Scientist: A tryptophan on one of the target's strands lies right against the binder, with charged residues nearby. The target is an outer membrane lipoprotein-sorting protein from an Acidobacteriota bacterium, and the binder is a nanobody, numbered sequentially along its chain.

The target sequence is MTCAGTFRALAAAAVLGLGLAGDVPAQAQQKRDLSPDEVIRAFAAKESEFYQAWKQYTYRQIGEIRIVSYNGMPTRERLTLVSDVIFHDDGTREVKLVQKRGELRSVGWTTQDTDVINNLQPFALTAEELPRYNLKYEGKERVDELNCYVFSVKPKSTKGVDLGRYFDGKIWVDDTDLQIVRTVGRPVPQGSNNKFPEFETIRQVIDNQYWFPTWTHADDRLHFGGATAHVEETITYEQYKRFGSKATIDFSTTPADTPPKKPPEKPE

The starting nanobody is QVQLVESGGGLVRTGGSLRLSCAASGSSSKPVVWKWYRQAPGLQREWIATISRIGSKKYASSVEGRFTGSRENEETVYLYLNNLEPEDTAVYYCEVQQPETFDSYWGQGTQVTVSS

The predicted pose of the binder on its target:
């Protein structure tokens, strides 16, 4: 909710308890935009909560990579990677390949390329991460039915860090839930070759509480095994299922296909 | 399965404008990326525009500044063609991918003819 807290009735005009001055009528909360600093504090807290909640889920990640010709047409070169994502008790994320269909013969696809796909989205701009970035407020922008505060996000420094450690781009923060709902940017630093695409990620509400990634898309020229190719990459994240630590332990012997029988939200 | 219908083509003089539409129906619940292509007589089909589910847009350099895509709703996108020139004469196609399988679906195309 975009309202910053509910205000109590101002019958307090006669009250000396100035501690109640923070409770203003609800109409004032509902009509006022937050300052950029207020928005940043709110979404950083929400990102920290999301990141901790996210570790309590399993989900299915489906990546499709297509080679695109010089005139923009998809070629017959297509690779589909279906994976189940789990989190271990120590919080480490494992992407377990379930099915691989197709191949990208012209580029010499490697495990490093698969790692890029697997790791495009788990980046979160938590309160712990934000001090590493400069944020600039860019104004408000409509995204579908949502009104969003928009920020550019740039790392303060990329010196001496692993390639792709940080995010450089823009984020959209819903003005009601004060959570990130869209990102567009790229992992940095890139090194000498363009290995990390510019990508767009959309989040959707899961379990009526957190905005989780559901879709990532990139359309870029990337360097593969000594070759450069125009690729389109699309990743979906679906079948989010929350688990208890005991339940996770109890079904560790089940292969893939243990998630709930129906997705959290049905496509129409 | 998913069915795509392009419409809005026609004959227009140089400098004119048209609005093309691409409507998706069938089992596809929420297409994630719409793409526009065109094929001029005797040439290979070429990509001209991409419109994401949330209306993010990308264009080929040959049409940037003149063509504008927009998303009407979850099932329909438009392509506005402005300042048309004879070299824009082509059959215009849209493509949609299903989110679960990534299968591509194409329409039959709509003819745009720009007279000098």
């Amino acid at each position: 909710m975009t309202c910053a807290g509910t205000f109590r009735a101002l019958a307090a005009a006669a009250v000396l308890g100035l501690g109640l001055a923070g409770d203003v009528p609800a109409q004032a909360q509902q009509k006022r935009d937050l300052s950029p600093d207020e928005v940043i504090r709110a979404f950083a807290a929400k990102e920290s909560e999301f990141y901790q909640a996210w570790k309590q889920y399993t989900y299915r990640q489906i990546g499709e990579i297509r080679i695109v010709s010089y005139n923009g047409m998809p070629t017959r070169e297509r690779l589909t990677l279906v994976s189940d994502v789990i989190f271990h008790d120590d919080g480490t994320r494992e992407v377990k390949l379930v099915q691989k269909r197709g191949e990208l013969r012209s580029v010499g696809w490697t495990t490093q390329d698969t790692d890029v796909i697997n790791n495009l989205q788990p980046f979160a701009l938590t309160a712990e991460e934000l001090p590493r970035y400069n944020l600039k407020y860019e104004g408000k922008e409509r995204v579908d039915e949502l009104n969003c505060y928009v920020f550019s996000v740039k790392p303060k420094s990329t010196k001496g860090v692993d390639l792709g450690r940080y995010f450089d781009g823009k984020i959209w923060v819903d003005d009601t839930d004060l959570q990130i709902v869209r990102t567009v940017g790229r992992p940095v630093p890139q090194g000498s070759n363009n290995k990390f695409p510019e990508f767009e990620t959309i989040r959707q509400v899961i379990d009526n509480q957190y905005w989780f990634p559901t879709w990532t898309h990139a359309d870029d020229r990337l360097h593969f095994g000594g070759a450069t190719a125009h690729v389109e990459e699309t990743i979906t994240y679906e079948q989010y299922k929350r688990f208890g630590s005991k339940a996770t332990i109890d079904f560790s012997t089940t292969p893939a296909d243990t998630p709930p029988k129906k997705p959290p939200e049905k496509p129409e | 399965q998913v069915q795509l219908v392009e419409s809005g083509g026609g004959l227009v003089r140089t400098g004119g404008s048209l609005r093309l539409s691409c409507a998706a129906s069938g089992s596809s619940s929420k297409p994630v990326v719409w793409k526009w292509y065109r094929q001029a007589p005797g040439l290979q089909r070429e990509w001209i525009a991409t419109i994401s589910r949330i209306g993010s847009k990308k264009y080929a350099s040959s049409v940037e500044g003149r063509f504008t895509g927009s998303r009407e709703n979850e099932e329909t996108v438009y392509l506005y063609l402005n300042n048309l020139e004879p070299e824009d004469t082509a059959v215009y196609y849209c493509e949609v991918q299903q989110p679960e399988t990534f299968d591509s679906y194409w329409g039959q195309g709509t003819q745009v003819t720009v007279s000098s």

Colleague: That tryptophan is the target's Trp215, and CDR1 and CDR2 both touch it. CDR3 lies across the strands near target Ile62, Glu64 and Arg66, while the framework meets the target loop from Tyr70 to Pro74. Every structure and outcome here is a prediction, with no binding measurements behind it.

Scientist: Ser52 in CDR2 rests against that tryptophan. What does S52K do?

Colleague: The variant is a better predicted binder and becomes the baseline. Lys52 forms a salt bridge with target Glu200, and both hydrogen-bonds to and lies against His217. Its length probably brings a positive charge to an acid that serine cannot reach.

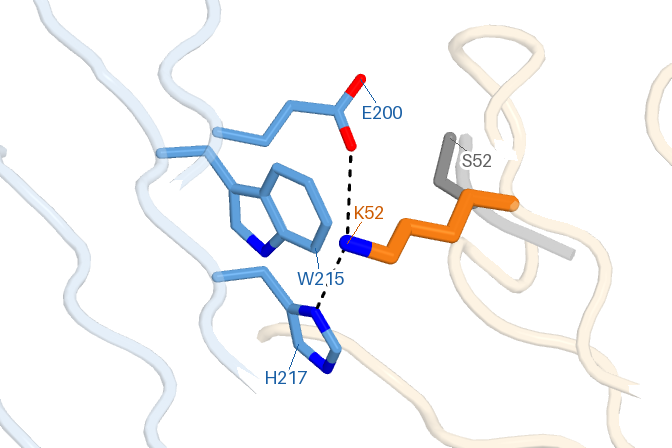
S52K beside target Glu200, Trp215 and His217, with the old side chain gray, the new one orange and the target's residues blue. Here and below, any dashes link polar atoms that lie close in one sampled model; only those that persist from model to model count as bonds in the text.

Scientist: In CDR3, Ser104 hydrogen-bonds to target Arg66. What about S104Y?

Colleague: It is a comparable predicted binder, so Ser104 stays. Tyrosine keeps the bond and adds contact with Arg66. The nanobody repositions, bringing its Phe102 against target Thr236 but losing its Gln44 bond to Asn71 and its Asp103 salt bridge to Arg78. Gains and losses may cancel.

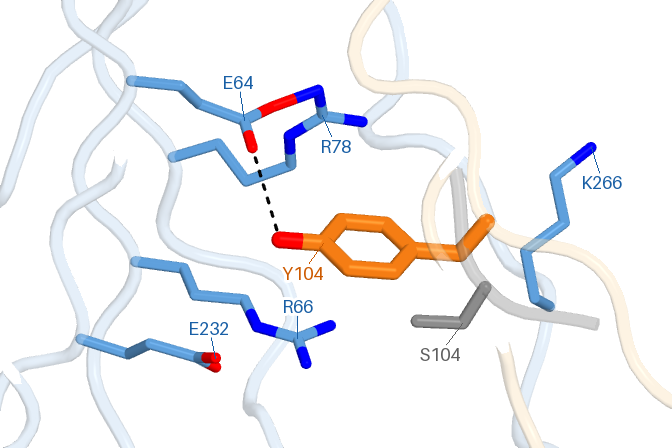
S104Y with target Glu64, Arg66 and Arg78.

Scientist: And V32L+S104Y, which also replaces a CDR1 valine touching target Trp215?

Colleague: That gives a better predicted binder, and both replacements are kept. Leu32 still touches Trp215, while Tyr104 hydrogen-bonds to target Glu64 and Arg66 and lies against Arg66 and Arg78. In the adjusted pose, binder Gln97 bonds to Thr234 and the Asp103 bridge is lost. Since tyrosine alone changes little, the pair may seat the loops more favorably together.

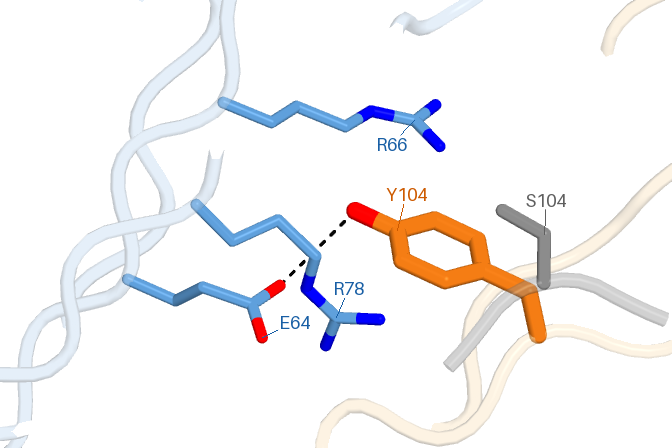
S104Y with target Glu64, Arg66 and Arg78.

Scientist: Arg53 in CDR2 forms a salt bridge with target Asp144, while Glu100 in CDR3 has no lasting partner. How does R53F+E100K fare?

Colleague: As a predicted binder it is level with the baseline, and neither replacement stays. The nanobody moves, Phe53 touches target Met1 and Asp144, and Lys100 finds no regular partner either. The salt bridge looks dispensable in this combination.

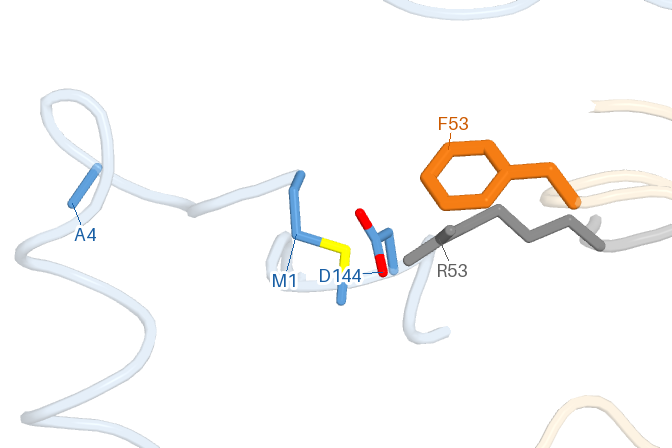
R53F near target Met1, Ala4 and Asp144.

Scientist: Take G55P+F102Y. Gly55 in CDR2 just grazes target Arg182, and Phe102 in CDR3 covers Ile62, Glu64, Thr234 and Thr236.

Colleague: The result is a poorer predicted binder. Pro55 meets target Trp172 and Arg182, and Tyr102 keeps the old contacts, adding a bond to Thr236 and a backbone bond to Arg78. But the binder resettles: its Lys52 no longer lies against His217, Ile54 leaves Arg182, and Gln97 loses Glu64. Proline may constrain CDR2, or the hydroxyl may displace CDR3; this variant cannot separate them.

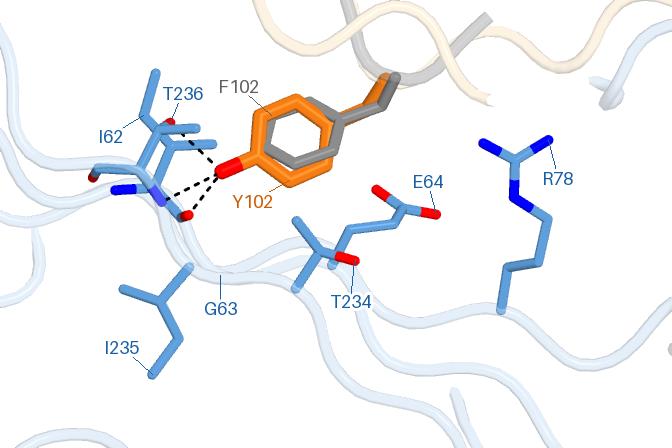
F102Y with target Ile62, Glu64, Arg78, Thr234 and Thr236.

Scientist: Lys35 in CDR1 pairs with target Asp219 and Glu232, yet sits near the positive Arg66. What happens with K35Y?

Colleague: It is neither a better nor a poorer predicted binder, so lysine remains. Tyr35 hydrogen-bonds to Arg66 and Glu232. As the binder shifts, its Lys58 takes up Asp219 and Lys52 touches Trp215, but Val33 leaves Trp215 and His217, and Trp47 loses its backbone bond to Asn71. Relief from repulsion is plausibly offset by those losses.

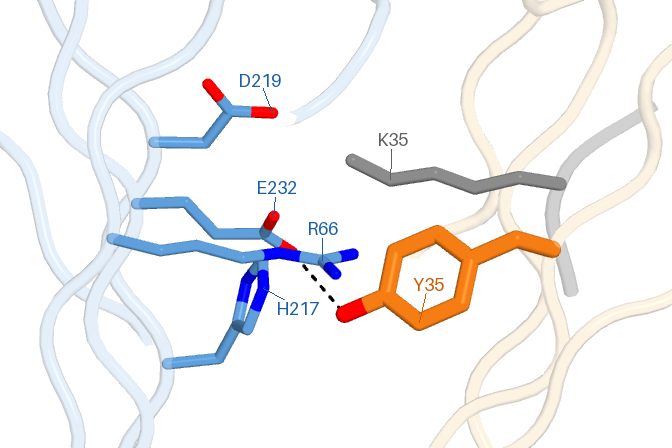
K35Y among target Arg66, His217, Asp219 and Glu232.

Scientist: What does R53L do to the arginine that bridges to target Asp144?

Colleague: It yields an equivalent predicted binder and is not kept. The pose changes and Leu53 has no persistent partner, which suggests that this bridge contributes little overall.

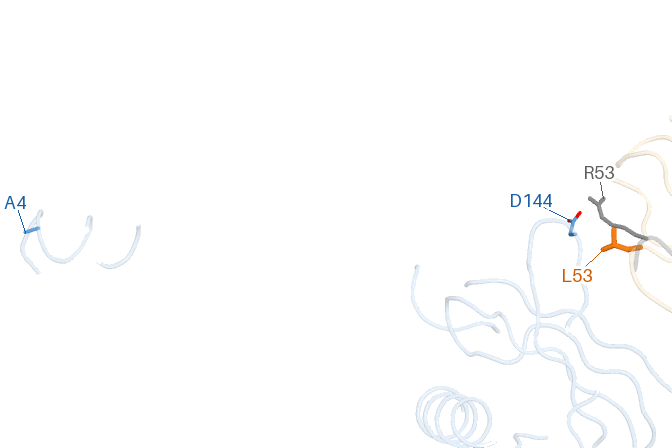
R53L near target Ala4 and Asp144.

Scientist: Lys58 in CDR2 only brushes target Asp219. And K58R?

Colleague: That is much the same as a predicted binder, so the baseline stands. Arg58 does form a salt bridge with Asp219. Binder Lys35 already pairs with that acid, so another positive partner may add little.

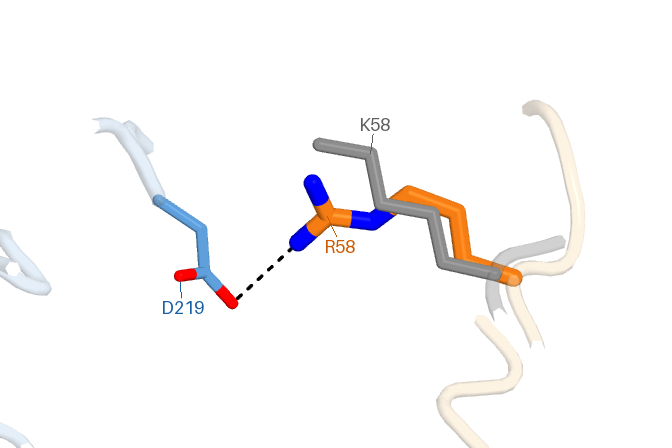
K58R beside target Asp219.

Scientist: Ile54 in CDR2 sits against target Val143, Asp144 and Arg182. What comes of I54D?

Colleague: A poorer predicted binder. Asp54 makes a salt bridge with Arg182 but gives up Val143 and Asp144. The spot probably favors nonpolar bulk, and a carboxylate near Asp144 may also be repelled.

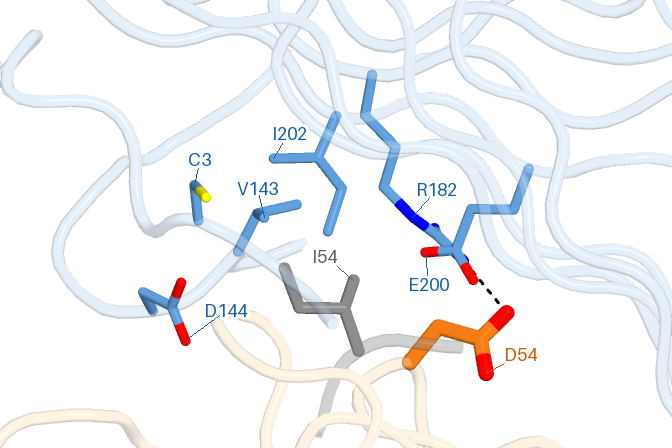
I54D with target Val143, Asp144, Arg182, Glu200 and Ile202.

Scientist: Back in CDR1, Leu32 leans on target Trp215. How about L32S?

Colleague: The variant is a similar predicted binder, and leucine stays. Ser32 still touches Trp215 after the nanobody adjusts. A large hydrophobic side chain is apparently unnecessary here, so size alone does not explain the earlier gain from V32L+S104Y.

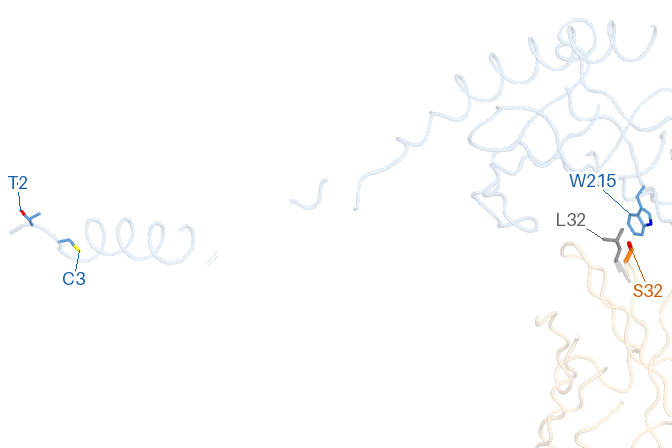
L32S near target Thr2, Cys3 and Trp215.

Scientist: F102E puts an acid where the binder's ring covers target Ile62, Glu64, Thr234 and Thr236. What follows?

Colleague: This one is a poorer predicted binder. Glu102 leaves that patch, touching target Thr80, forming a salt bridge with Arg101 and bonding through its backbone to Arg78. The pose moves, and binder Gln97 loses its bond to Glu64. As at position 54, a new charge pair seems not to repay the lost nonpolar contact.

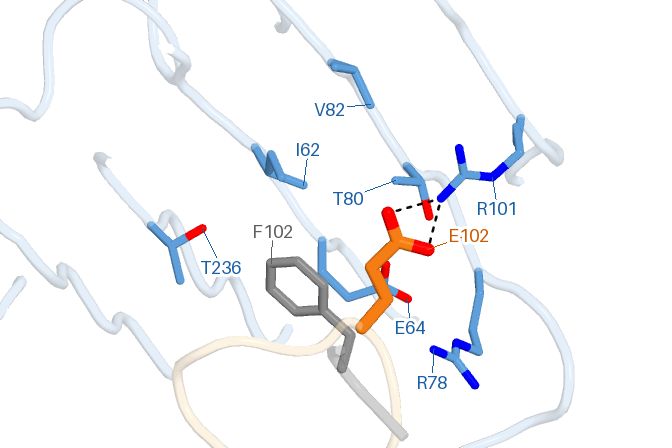
F102E with target Ile62, Glu64, Arg78, Thr80 and Arg101.

Scientist: Neither Glu100 nor Asp103 in CDR3 holds on to the target in the baseline. What about E100L+D103H?

Colleague: Together they make a poorer predicted binder. The nanobody sits differently, with Leu100 skimming target Thr236 and Glu238 and His103 finding no stable partner. The contacts do not explain the decline, and neither replacement can be singled out.

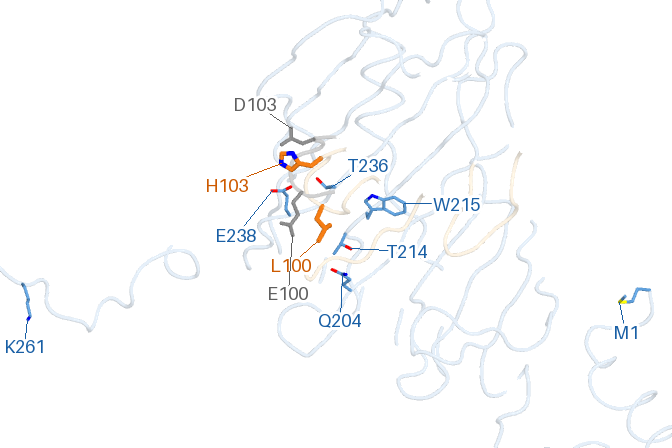
E100L+D103H with target Trp215, Thr236 and Glu238.

Scientist: And G55S, at the CDR2 glycine that grazes target Arg182?

Colleague: It is an equally good predicted binder, so glycine is retained. Ser55 makes no consistent contact. The loop appears to tolerate a small side chain without profiting from it.

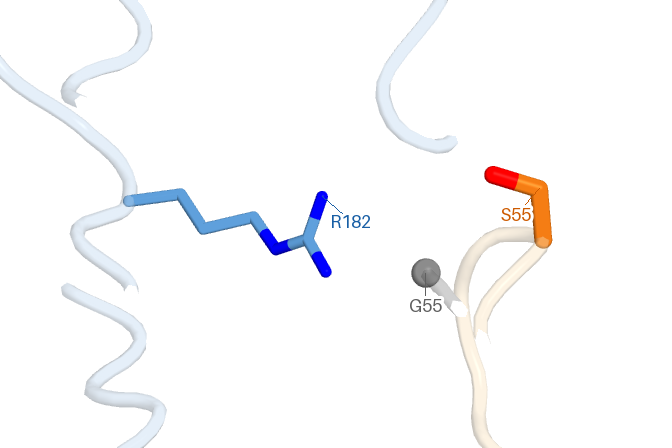
G55S near target Arg182.

Scientist: What does F102L do at the binder's contact with target Ile62, Glu64, Thr234 and Thr236?

Colleague: It produces a better predicted binder, which becomes the baseline. Leu102 keeps Ile62, Glu64 and Thr234, adds Gly63 and gives up Thr236. A compact, branched side chain may nestle closer to the strand than a ring while staying nonpolar, unlike glutamate.

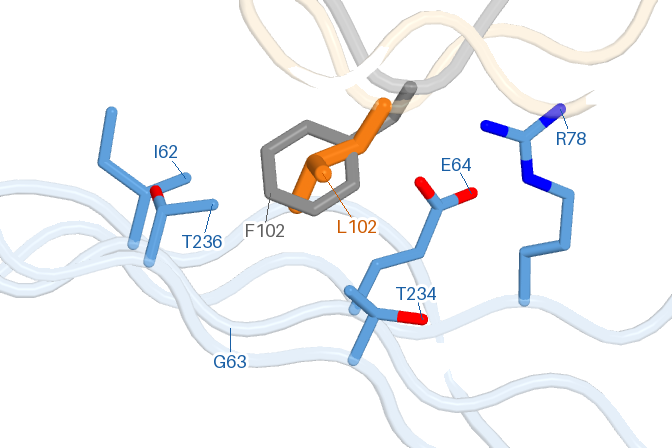
F102L with target Ile62, Gly63, Glu64, Thr234 and Thr236.

Scientist: In this baseline, binder Ile54 touches target Val143, Asp144, Arg182 and Ile202. How does I54L compare?

Colleague: It is a better predicted binder and is carried forward. Leu54 keeps all those neighbors and adds a backbone hydrogen bond to Arg182, which binder Ser56 now bonds to as well. Moving the branch away from the backbone may let CDR2 settle while preserving the nonpolar contact that aspartate loses.

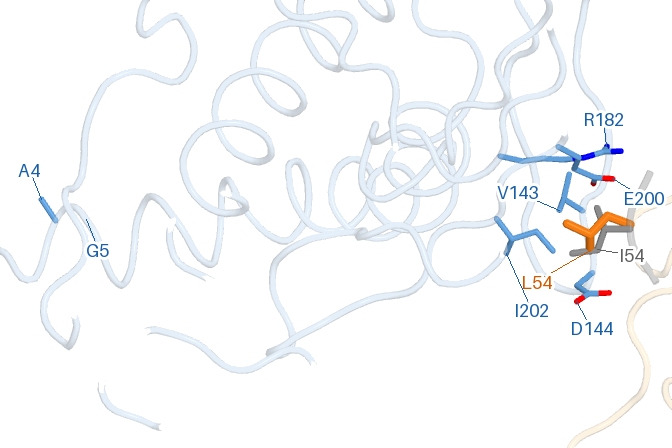
I54L with target Val143, Asp144, Arg182 and Ile202.

Scientist: Consider V33I+R53F. Val33 in CDR1 rests on target Trp215 and His217, and Arg53 pairs with Asp144.

Colleague: The variant is a poorer predicted binder, so both are left out. Ile33 keeps the valine's partners, while Phe53 loses the bridge and only brushes target Ile202. Binder Leu102 touches Gly63, but Lys35 loses its bridge to Asp219. Since earlier replacements at 53 are tolerated, crowding by isoleucine is a possibility, though nothing isolates it.

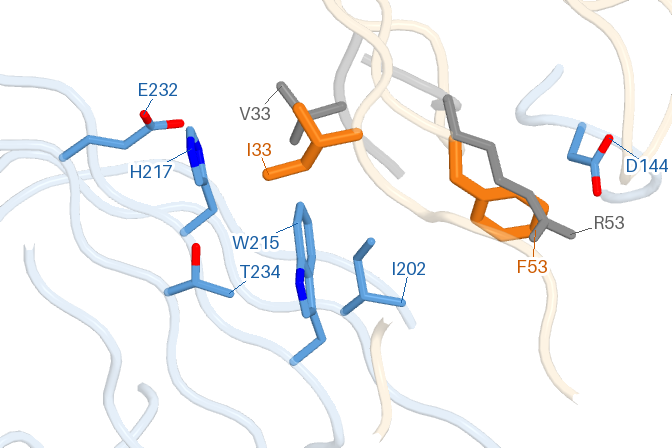
V33I+R53F with target Asp144, Ile202, Trp215 and His217.

Scientist: Which design comes out best overall?

Colleague: The one carrying V32L+S52K+I54L+F102L+S104Y. It is a far better predicted binder than the starting nanobody, and its interface is modelled with confidence.

Its sequence is QVQLVESGGGLVRTGGSLRLSCAASGSSSKPLVWKWYRQAPGLQREWIATIKRLGSKKYASSVEGRFTGSRENEETVYLYLNNLEPEDTAVYYCEVQQPETLDYYWGQGTQVTVSS

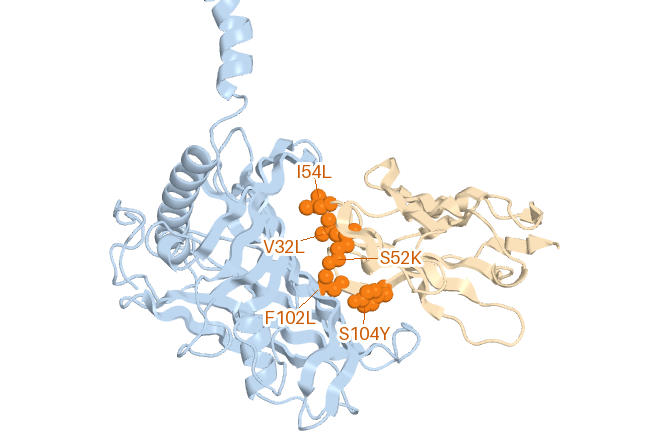
The whole final complex, with the target pale blue, the binder pale orange and the side chains that differ from the start as orange spheres.

Scientist: So what does this target want from a binder?

Colleague: The predictions favor leucine at two binder positions: 54, against target Val143, Arg182 and Ile202, and 102, against Ile62, Glu64 and Thr234. They also favor lysine at 52, reaching Glu200 and His217. Tyr104, lying along target Arg66 and Arg78, is favored together with Leu32, although position 32 also accepts serine.

Around these, the best model keeps binder Val33 on Trp215 and His217, Lys35 paired with Asp219 and Glu232, Glu95 with Arg66, and Arg71 with Asp144. Framework residues Tyr37, Gln44, Arg45, Trp47 and Trp106 hold the target loop from Tyr70 to Pro74. Of these supporting positions, only 33 and 35 are varied, so the importance of the others is inferred from contacts.

The predictions disfavor acids at 54 and 102, even when they find an arginine, along with the combinations G55P+F102Y, E100L+D103H and V33I+R53F. Removing the salt bridge at 53 or adding one at 58 changes little by itself. What they favor most is well-fitted nonpolar side chains on those two patches, with a long positive one reaching Glu200.